Designing a nanobody against the toxin RelE

This site on RelE, an addiction module toxin from Enterococcus, poses a problem of mixed chemistry. Its largely helical surface sets greasy side chains beside charged and polar ones, and a binder must fit against both within a small space.

Target sequence: MGNSLYSLSIAAQVERDLKEITFYLTELGMYQTNVDQLVNNIFDGLDQLQTHPLSGSPLANKTIIPTEIRYLIIDEYLIFYEVVERAVNVYRILSSKQDFINILKLN

Starting nanobody sequence: QLQLVESGGGLVQAGGSMRLSCAASGSIAGSYIGWHRQAPGKQRELVAAIKSDETKYDDSVKGRFTISRDNTKNTVYLQMNSLKVEDTAVYYCARMFFFSSFSSYWGQGTQVTVSS

Folding the sequences together gives this model.
Amino acid sequence: MGNSLYSLSIAAQVERDLKEITFYLTELGMYQTNVDQLVNNIFDGLDQLQTHPLSGSPLANKTIIPTEIRYLIIDEYLIFYEVVERAVNVYRILSSKQDFINILKLN
Amino acid sequence: QLQLVESGGGLVQAGGSMRLSCAASGSIAGSYIGWHRQAPGKQRELVAAIKSDETKYDDSVKGRFTISRDNTKNTVYLQMNSLKVEDTAVYYCARMFFFSSFSSYWGQGTQVTVSS
Repeated sequence: MGNSLYSLSIAAQVERDLKEITFYLTELGMYQTNVDQLVNNIFDGLDQLQTHPLSGSPLANKTIIPTEIRYLIIDEYLIFYEVVERAVNVYRILSSKQDFINILKLN
Repeated sequence: QLQLVESGGGLVQAGGSMRLSCAASGSIAGSYIGWHRQAPGKQRELVAAIKSDETKYDDSVKGRFTISRDNTKNTVYLQMNSLKVEDTAVYYCARMFFFSSFSSYWGQGTQVTVSS
């Protein structure tokens, strides 16, 4: 049978992004079980990308600078990634409410 | 979704040994698997992690605990030696993406109680 599973390469900044998100939500009073569920949903999204790497949306539709970055929506957060050969390179996880175009330097 | 089930916990006297098992519902080849623990009133903390043959340990258990795996049984083990009362906790195994406490699923875990 063919190998349909893409490798997953996660940038170190993604761990920092998750730490900031979970700390922020905890400070807002979110229960640990709800924070855990968000993390589960994000990891489920990452698993989805390994089998369906093109399931996210192209970011190029939102920028004037050409980019191969795609994003997957999980609750109010966006997983930013790129597909390169048989790898999914995950760069950032940011709130949809942040200025992610500026943060990603695509302006 | 890969499911991981913990077993092997129980009551043991300080200085004793215990082996925990983490059975997976499917292949764990290529997966980063960690043992975590949570003592009453404390946050979950990573204890040990393994990917392929690479292992990492928290400083508090280094030299006393050994993580290993058997890919033919899809099982990860935590051998705990020289147990201390402060090792008392619920122990969880989970798939990870980082060397941290993040994971994709938290089960019921297995209780380890170390008595003096």

Every structure and every effect on binding described here is computed, not measured. Residues are numbered sequentially along each chain, not by an antibody scheme. The nanobody meets the target mainly through its third binding loop, CDR3. Each round makes replacements in the best design so far and is judged against it.

Problem: Is changing phenylalanine 97 to glycine, phenylalanine 98 to tyrosine and phenylalanine 102 to glutamate likely to make the binder stickier?

Solution: No, it is predicted to be less sticky. In the starting CDR3, Phe97 rests against target Leu8, Ile10, Phe43 and Leu46; Phe98 against target Ile10, Val14, Glu15, Leu18 and Phe43; and Phe102 against target Leu18, Lys19, Val39 and Phe43. The variant cannot be placed reliably. Losing nonpolar surface probably matters, though no single replacement can be blamed. The starting design stays.

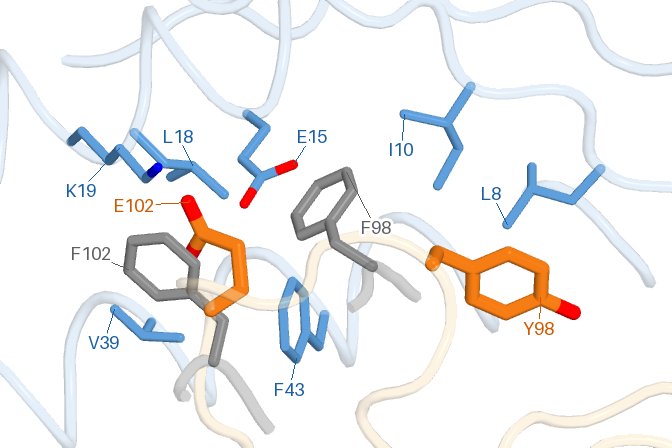
Phenylalanine 98 to tyrosine and phenylalanine 102 to glutamate, laid onto the earlier pose near target Ile10, Leu18 and Phe43, with old side chains gray, new ones orange and target residues blue. Dashes in these pictures mark polar contacts in a single prediction; the text counts only contacts that most of the models share.

Problem: Is changing phenylalanine 99 to proline, phenylalanine 102 to isoleucine and serine 103 to alanine an upgrade?

Solution: Yes, it is a predicted upgrade, and all three carry forward. Binder Ile102 keeps the old ring's contact with target Leu18 and Lys19 but not Val39 or Phe43. Pro99 gives up a faint touch on target Glu15, and Ala103, like the serine, only grazes the target. Elsewhere, binder Gln1 gains a hydrogen bond to target Asp44, while binder Ser104 and Tyr105 settle against target Asn40 and Phe43, respectively. The loop may sit better overall, but the credit cannot be divided.

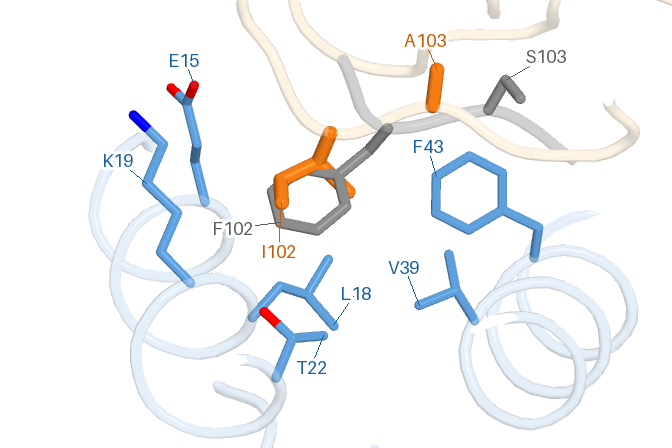
Phenylalanine 102 to isoleucine and serine 103 to alanine, near target Leu18, Lys19, Val39 and Phe43.

Problem: Does changing arginine 95 to isoleucine strengthen the binder's hold?

Solution: No, predicted binding gets far weaker. Arg95 in CDR3 forms a salt bridge with target Asp47. Isoleucine has neither the charge nor the reach to do so, which may explain why no convincing complex emerges.

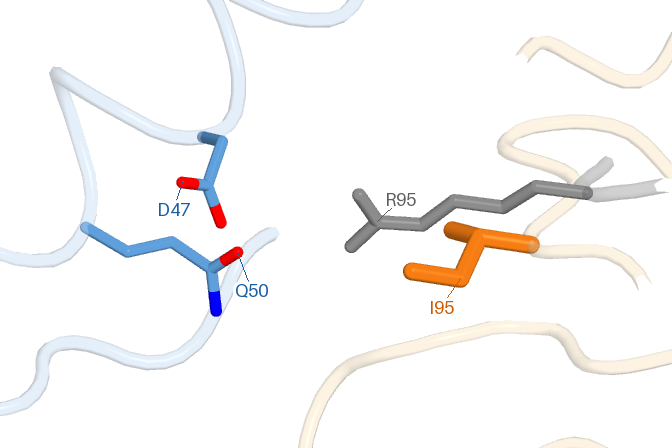
Arginine 95 to isoleucine, near target Asp47 and Gln50.

Problem: Does changing serine 104 to glutamate hurt binding?

Solution: Yes, it hurts predicted binding badly. The small CDR3 serine fits against target Val39, Asn40 and Phe43, whereas the variant has no dependable placement. Glutamate probably crowds this spot, and nearby target Asp44 may repel its charge.

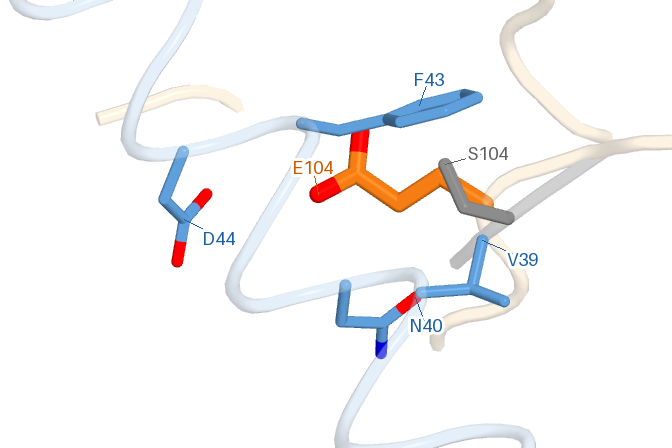
Serine 104 to glutamate, near target Val39, Asn40, Phe43 and Asp44.

Problem: Is changing serine 52 to aspartate harmful or helpful?

Solution: Helpful, according to the prediction, so Asp52 is kept. Neither residue at this CDR2 position makes lasting contact with the target. Binder Gln1 gains packing against target Asp44, but the contacts do not really explain the improvement.

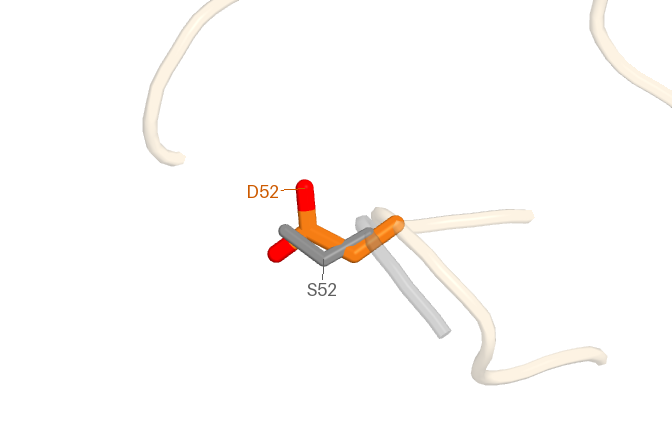
Serine 52 to aspartate, with no target residue close enough to draw.

Problem: Is changing phenylalanine 98 to glycine likely to make the binder stickier?

Solution: No, it is expected to be less sticky. The ring covers target Ile10, Val14 and Glu15, while glycine merely brushes Glu15. Binder Phe97 leaves target Leu8 and picks up Leu18 and Ile42, and binder Arg95 meets target Phe43, but this rearrangement apparently cannot make up for the missing ring.

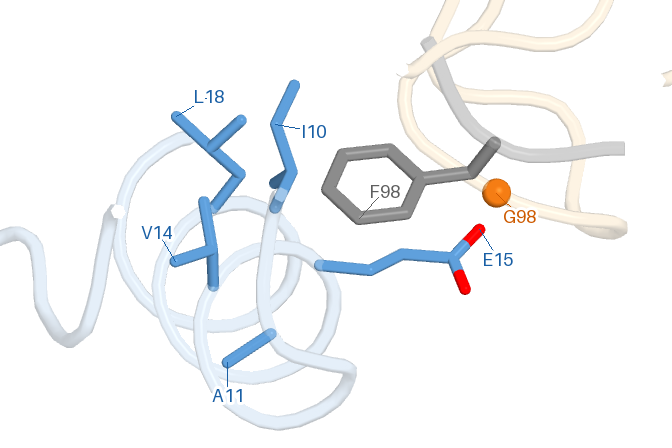
Phenylalanine 98 to glycine, near target Ile10, Val14, Glu15 and Leu18.

Problem: Is changing phenylalanine 97 to arginine an upgrade over the best design so far?

Solution: No, it is a steep predicted downgrade, with no trustworthy bound structure. Binder Phe97 lies among target Leu8, Ile10, Phe43 and Leu46, all nonpolar. Burying arginine there would probably strip water from its charge without supplying a partner.

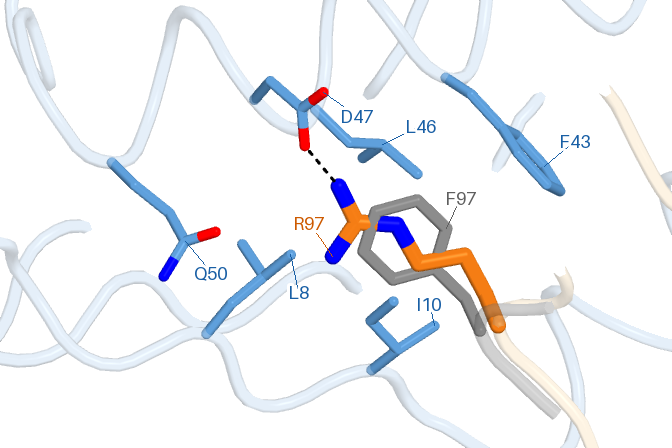
Phenylalanine 97 to arginine, near target Leu8, Ile10, Phe43 and Leu46.

Problem: Does changing phenylalanine 97 to tyrosine, isoleucine 102 to glycine and serine 104 to valine strengthen the hold?

Solution: No, computed binding gets much weaker, and the binder's position becomes uncertain. Tyrosine brings a hydroxyl to the greasy surroundings of binder Phe97. Glycine removes the side chain lying on target Leu18, Lys19 and Val39, and valine adds a branch beside target Asn40 and Phe43. Any of these could contribute.

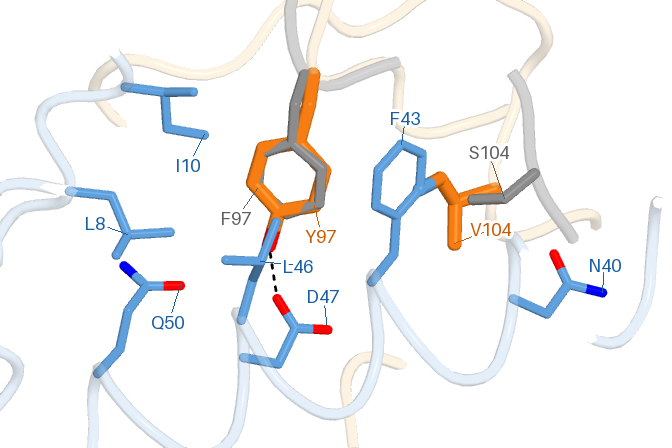
Phenylalanine 97 to tyrosine and serine 104 to valine, near target Leu8, Ile10, Asn40 and Phe43.

Problem: Does changing glycine 30 to glutamine, serine 101 to isoleucine and serine 104 to lysine hurt binding?

Solution: Yes, predicted binding suffers greatly. Gly30 in CDR1 only skims target Gln50, but binder Ser101 hydrogen-bonds to target Glu15, which an isoleucine side chain cannot do. Lysine may also be too long for the space that binder Ser104 occupies. No reliable complex results, and the three effects cannot be separated.

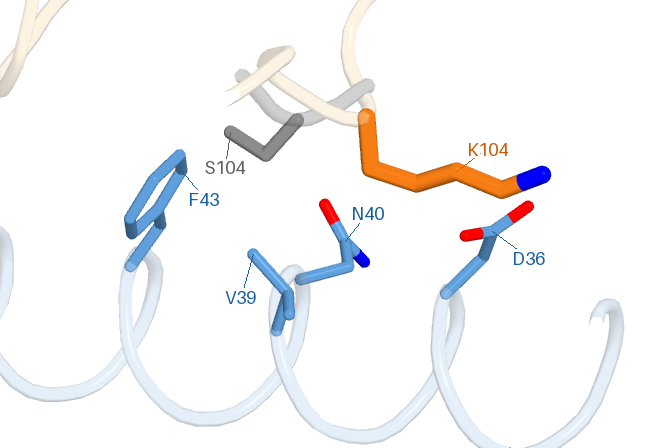
Serine 104 to lysine, near target Asp36, Val39, Asn40 and Phe43.

Problem: Is changing isoleucine 102 to tryptophan harmful or helpful?

Solution: Harmful, as modelled. Tryptophan keeps isoleucine's contacts with target Leu18, Lys19 and Val39 and adds Thr22 and Phe43, while the backbone of binder Ala29 gains a hydrogen bond to target Gln50. However, binder Tyr105 loses its packing and backbone hydrogen bond to target Asn40, and binder Gln1 loses packing against target Asp44. The bulky ring seems to gain local contact at its neighbors' expense.

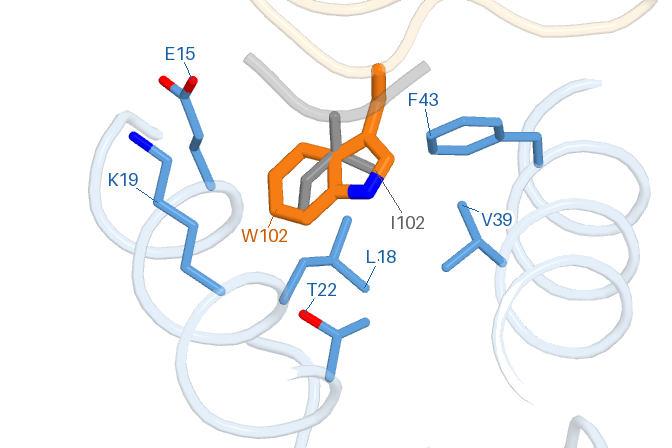
Isoleucine 102 to tryptophan, near target Leu18, Lys19, Thr22, Val39 and Phe43.

Problem: Is changing glycine 30 to proline, serine 104 to lysine and tyrosine 105 to asparagine likely to make the binder stickier?

Solution: No, it is predicted to be far less sticky, with no clear way to sit on the target. Binder Tyr105 lies against target Asn40, Phe43 and Asp44 and hydrogen-bonds with Asn40 and Asp44, a span that asparagine is unlikely to cover. Lysine may again crowd position 104, and proline restricts the binder backbone near target Gln50, so the cause remains open.

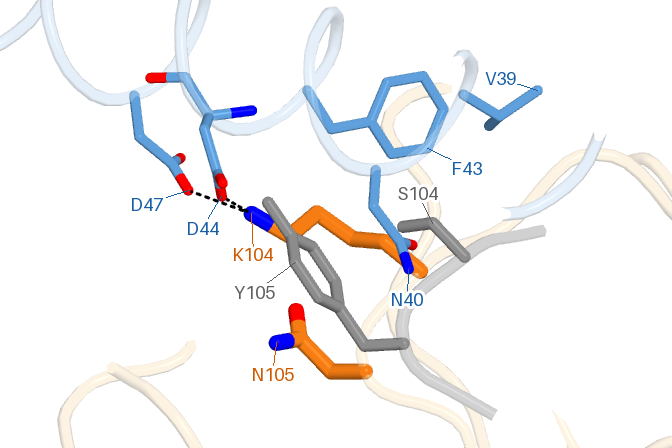
Serine 104 to lysine and tyrosine 105 to asparagine, near target Asn40, Phe43 and Asp44.

Problem: Is changing methionine 96 to glycine an upgrade?

Solution: Yes, it is a large predicted upgrade, and Gly96 carries forward. Both residues only graze target Phe43, so the benefit looks indirect. Binder Phe98 now presses against that ring, and Arg44 in the nanobody framework meets target Gln32 and recovers the salt bridge to target Asp36 that it had at the start. Binder Gln1 lets go of target Asp44, and binder Tyr105 loses a hydrogen bond to the backbone of target Asn40. Less bulk or a freer backbone may let CDR3 seat better.

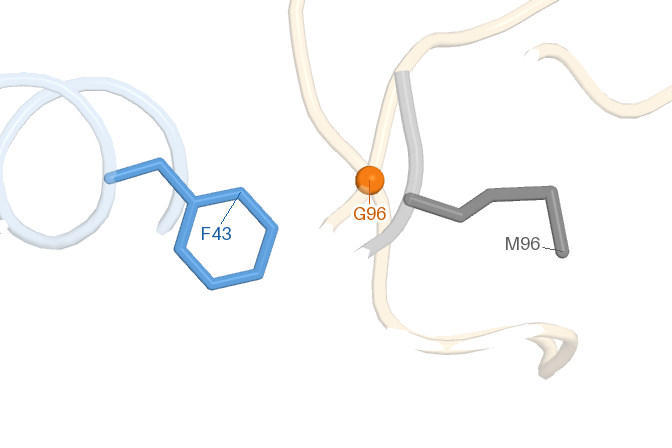
Methionine 96 to glycine, near target Phe43.

Problem: Does changing alanine 103 to proline strengthen the hold?

Solution: No, modelled binding gets weaker. Alanine's light touch on target Val39 and Phe43 disappears, and binder Arg44 loses target Gln32 and Asp36. Binder Ser101 replaces Ser100 in hydrogen-bonding to target Glu15, which binder Ile102 now also touches, and binder Gln1 regains its bond to target Asp44. Proline's rigid backbone may force a less favorable loop shape.

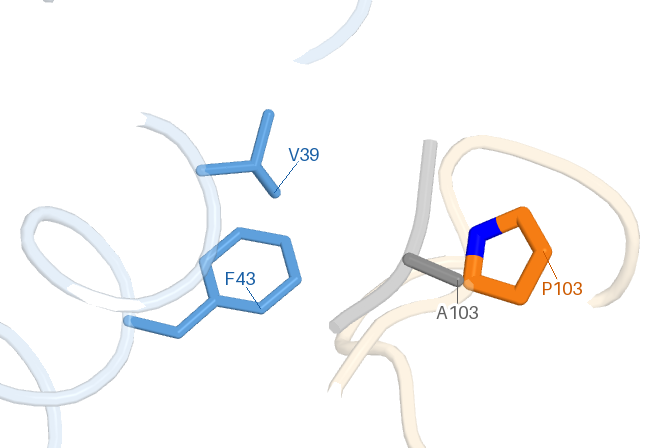
Alanine 103 to proline, near target Val39 and Phe43.

Problem: Does changing arginine 95 to tyrosine hurt binding?

Solution: Yes, it severely hurts predicted binding and leaves no credible bound arrangement. Tyrosine is large and can donate a hydrogen bond, but it cannot reproduce the salt bridge to target Asp47. Together with the isoleucine result, this suggests that the positive charge matters.

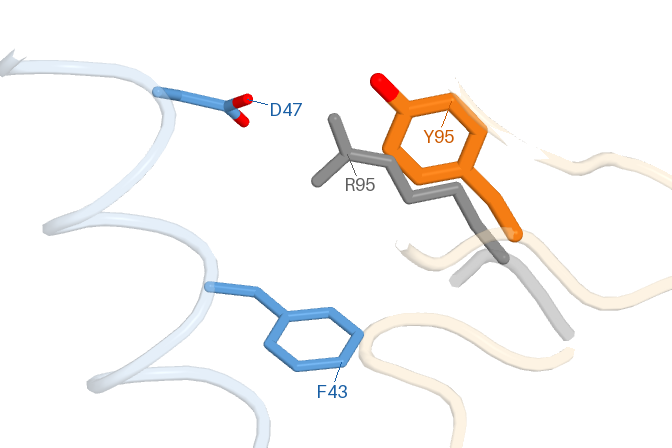
Arginine 95 to tyrosine, near target Phe43 and Asp47.

Problem: Is changing serine 104 to glycine harmful or helpful?

Solution: Helpful, by the computed result, and Gly104 is kept. Glycine touches target Val39, Asn40 and Phe43 more lightly than serine does, and binder Ile102 loses contact with target Phe43. In exchange, binder Tyr105 gains packing against that ring and hydrogen bonds to the target backbone at Asn40 and Asp44. Removing a side chain plausibly lets its neighbor fit more closely.

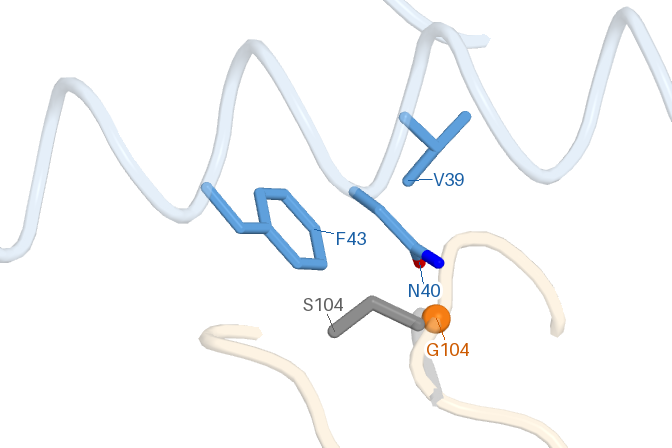
Serine 104 to glycine, near target Val39, Asn40 and Phe43.

Problem: With Gly96 and Gly104 now in the binder, is changing phenylalanine 98 to glycine likely to make it stickier?

Solution: No, it is expected to be far less sticky. The ring now spans target Ile10, Val14, Glu15, Leu18 and Phe43, and glycine retains only a trace of contact with Glu15. Binder Phe97 again trades target Leu8 for Leu18 and Ile42. The loss is greater than in the earlier round, perhaps because the ring now covers more surface.

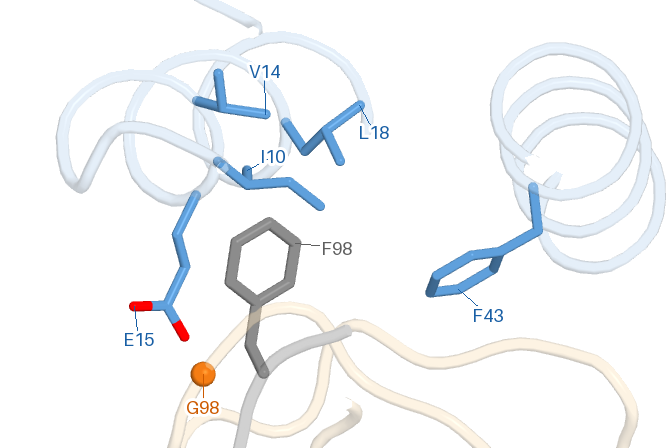
Phenylalanine 98 to glycine, near target Ile10, Val14, Glu15, Leu18 and Phe43.

Problem: Is changing isoleucine 102 to histidine an upgrade?

Solution: No, it is a large predicted downgrade. Isoleucine leans on target Leu18 and Lys19, whereas histidine finds no stable contact. Binder Arg44 loses target Gln32 and Asp36, and binder Tyr105 loses target Phe43, although binder Ala29 gains a backbone hydrogen bond to target Gln50. The polar ring probably suits leucine and the hydrocarbon stem of lysine poorly.

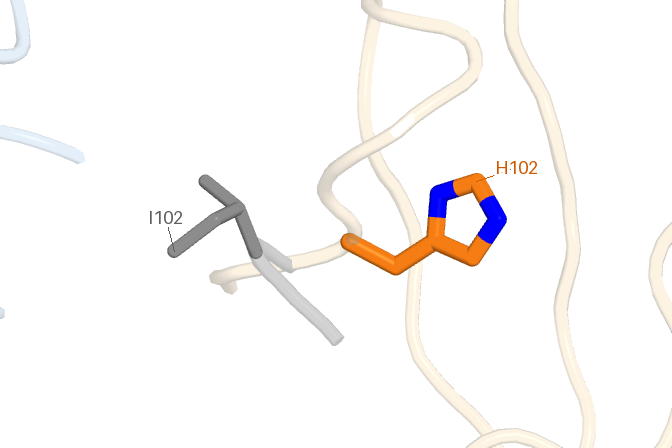
Isoleucine 102 to histidine, with the old binder laid onto the new pose and no target residue close enough to draw.

The best design overall combines serine 52 to aspartate, methionine 96 to glycine, phenylalanine 99 to proline, phenylalanine 102 to isoleucine, serine 103 to alanine and serine 104 to glycine. It is predicted to bind far better than the start, with a confidently modelled interface.

Final sequence: QLQLVESGGGLVQAGGSMRLSCAASGSIAGSYIGWHRQAPGKQRELVAAIKDDETKYDDSVKGRFTISRDNTKNTVYLQMNSLKVEDTAVYYCARGFFPSSIAGYWGQGTQVTVSS

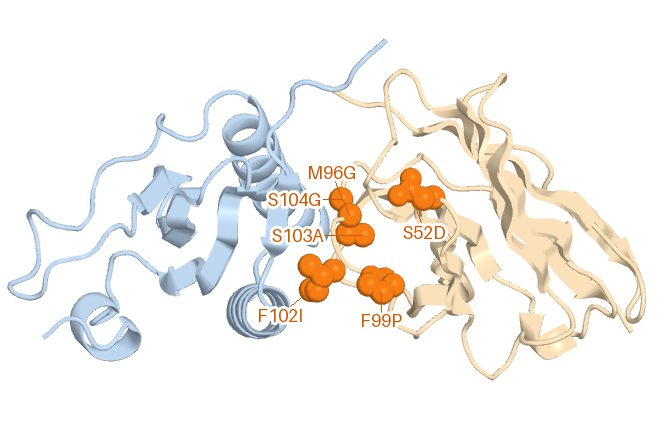
The final complex, with the target pale blue, the binder pale orange and side chains that differ from the start as orange spheres.

For this target, the predictions favor a nonpolar center with polar partners around it. Binder Phe97 and Phe98 cover the greasy patch around target Ile10 and Phe43, and a moderately sized nonpolar residue, Ile102, meets target Leu18 and Lys19. Binder Arg95 pairs with target Asp47. Other contacts are modelled but not tested individually: binder Arg44 and Trp106 with target Asp36, binder Ser100 with target Glu15, and binder Tyr105 with target Asn40, Phe43 and Asp44.

The predictions also favor glycine at binder positions 96 and 104, apparently because it helps nearby rings settle, and aspartate at 52 for reasons that remain unclear. They disfavor losing the arginine at 95, putting a charge at 97, removing the ring at 98, placing tryptophan or histidine at 102, stiffening 103 with proline, and giving 104 a long, charged side chain.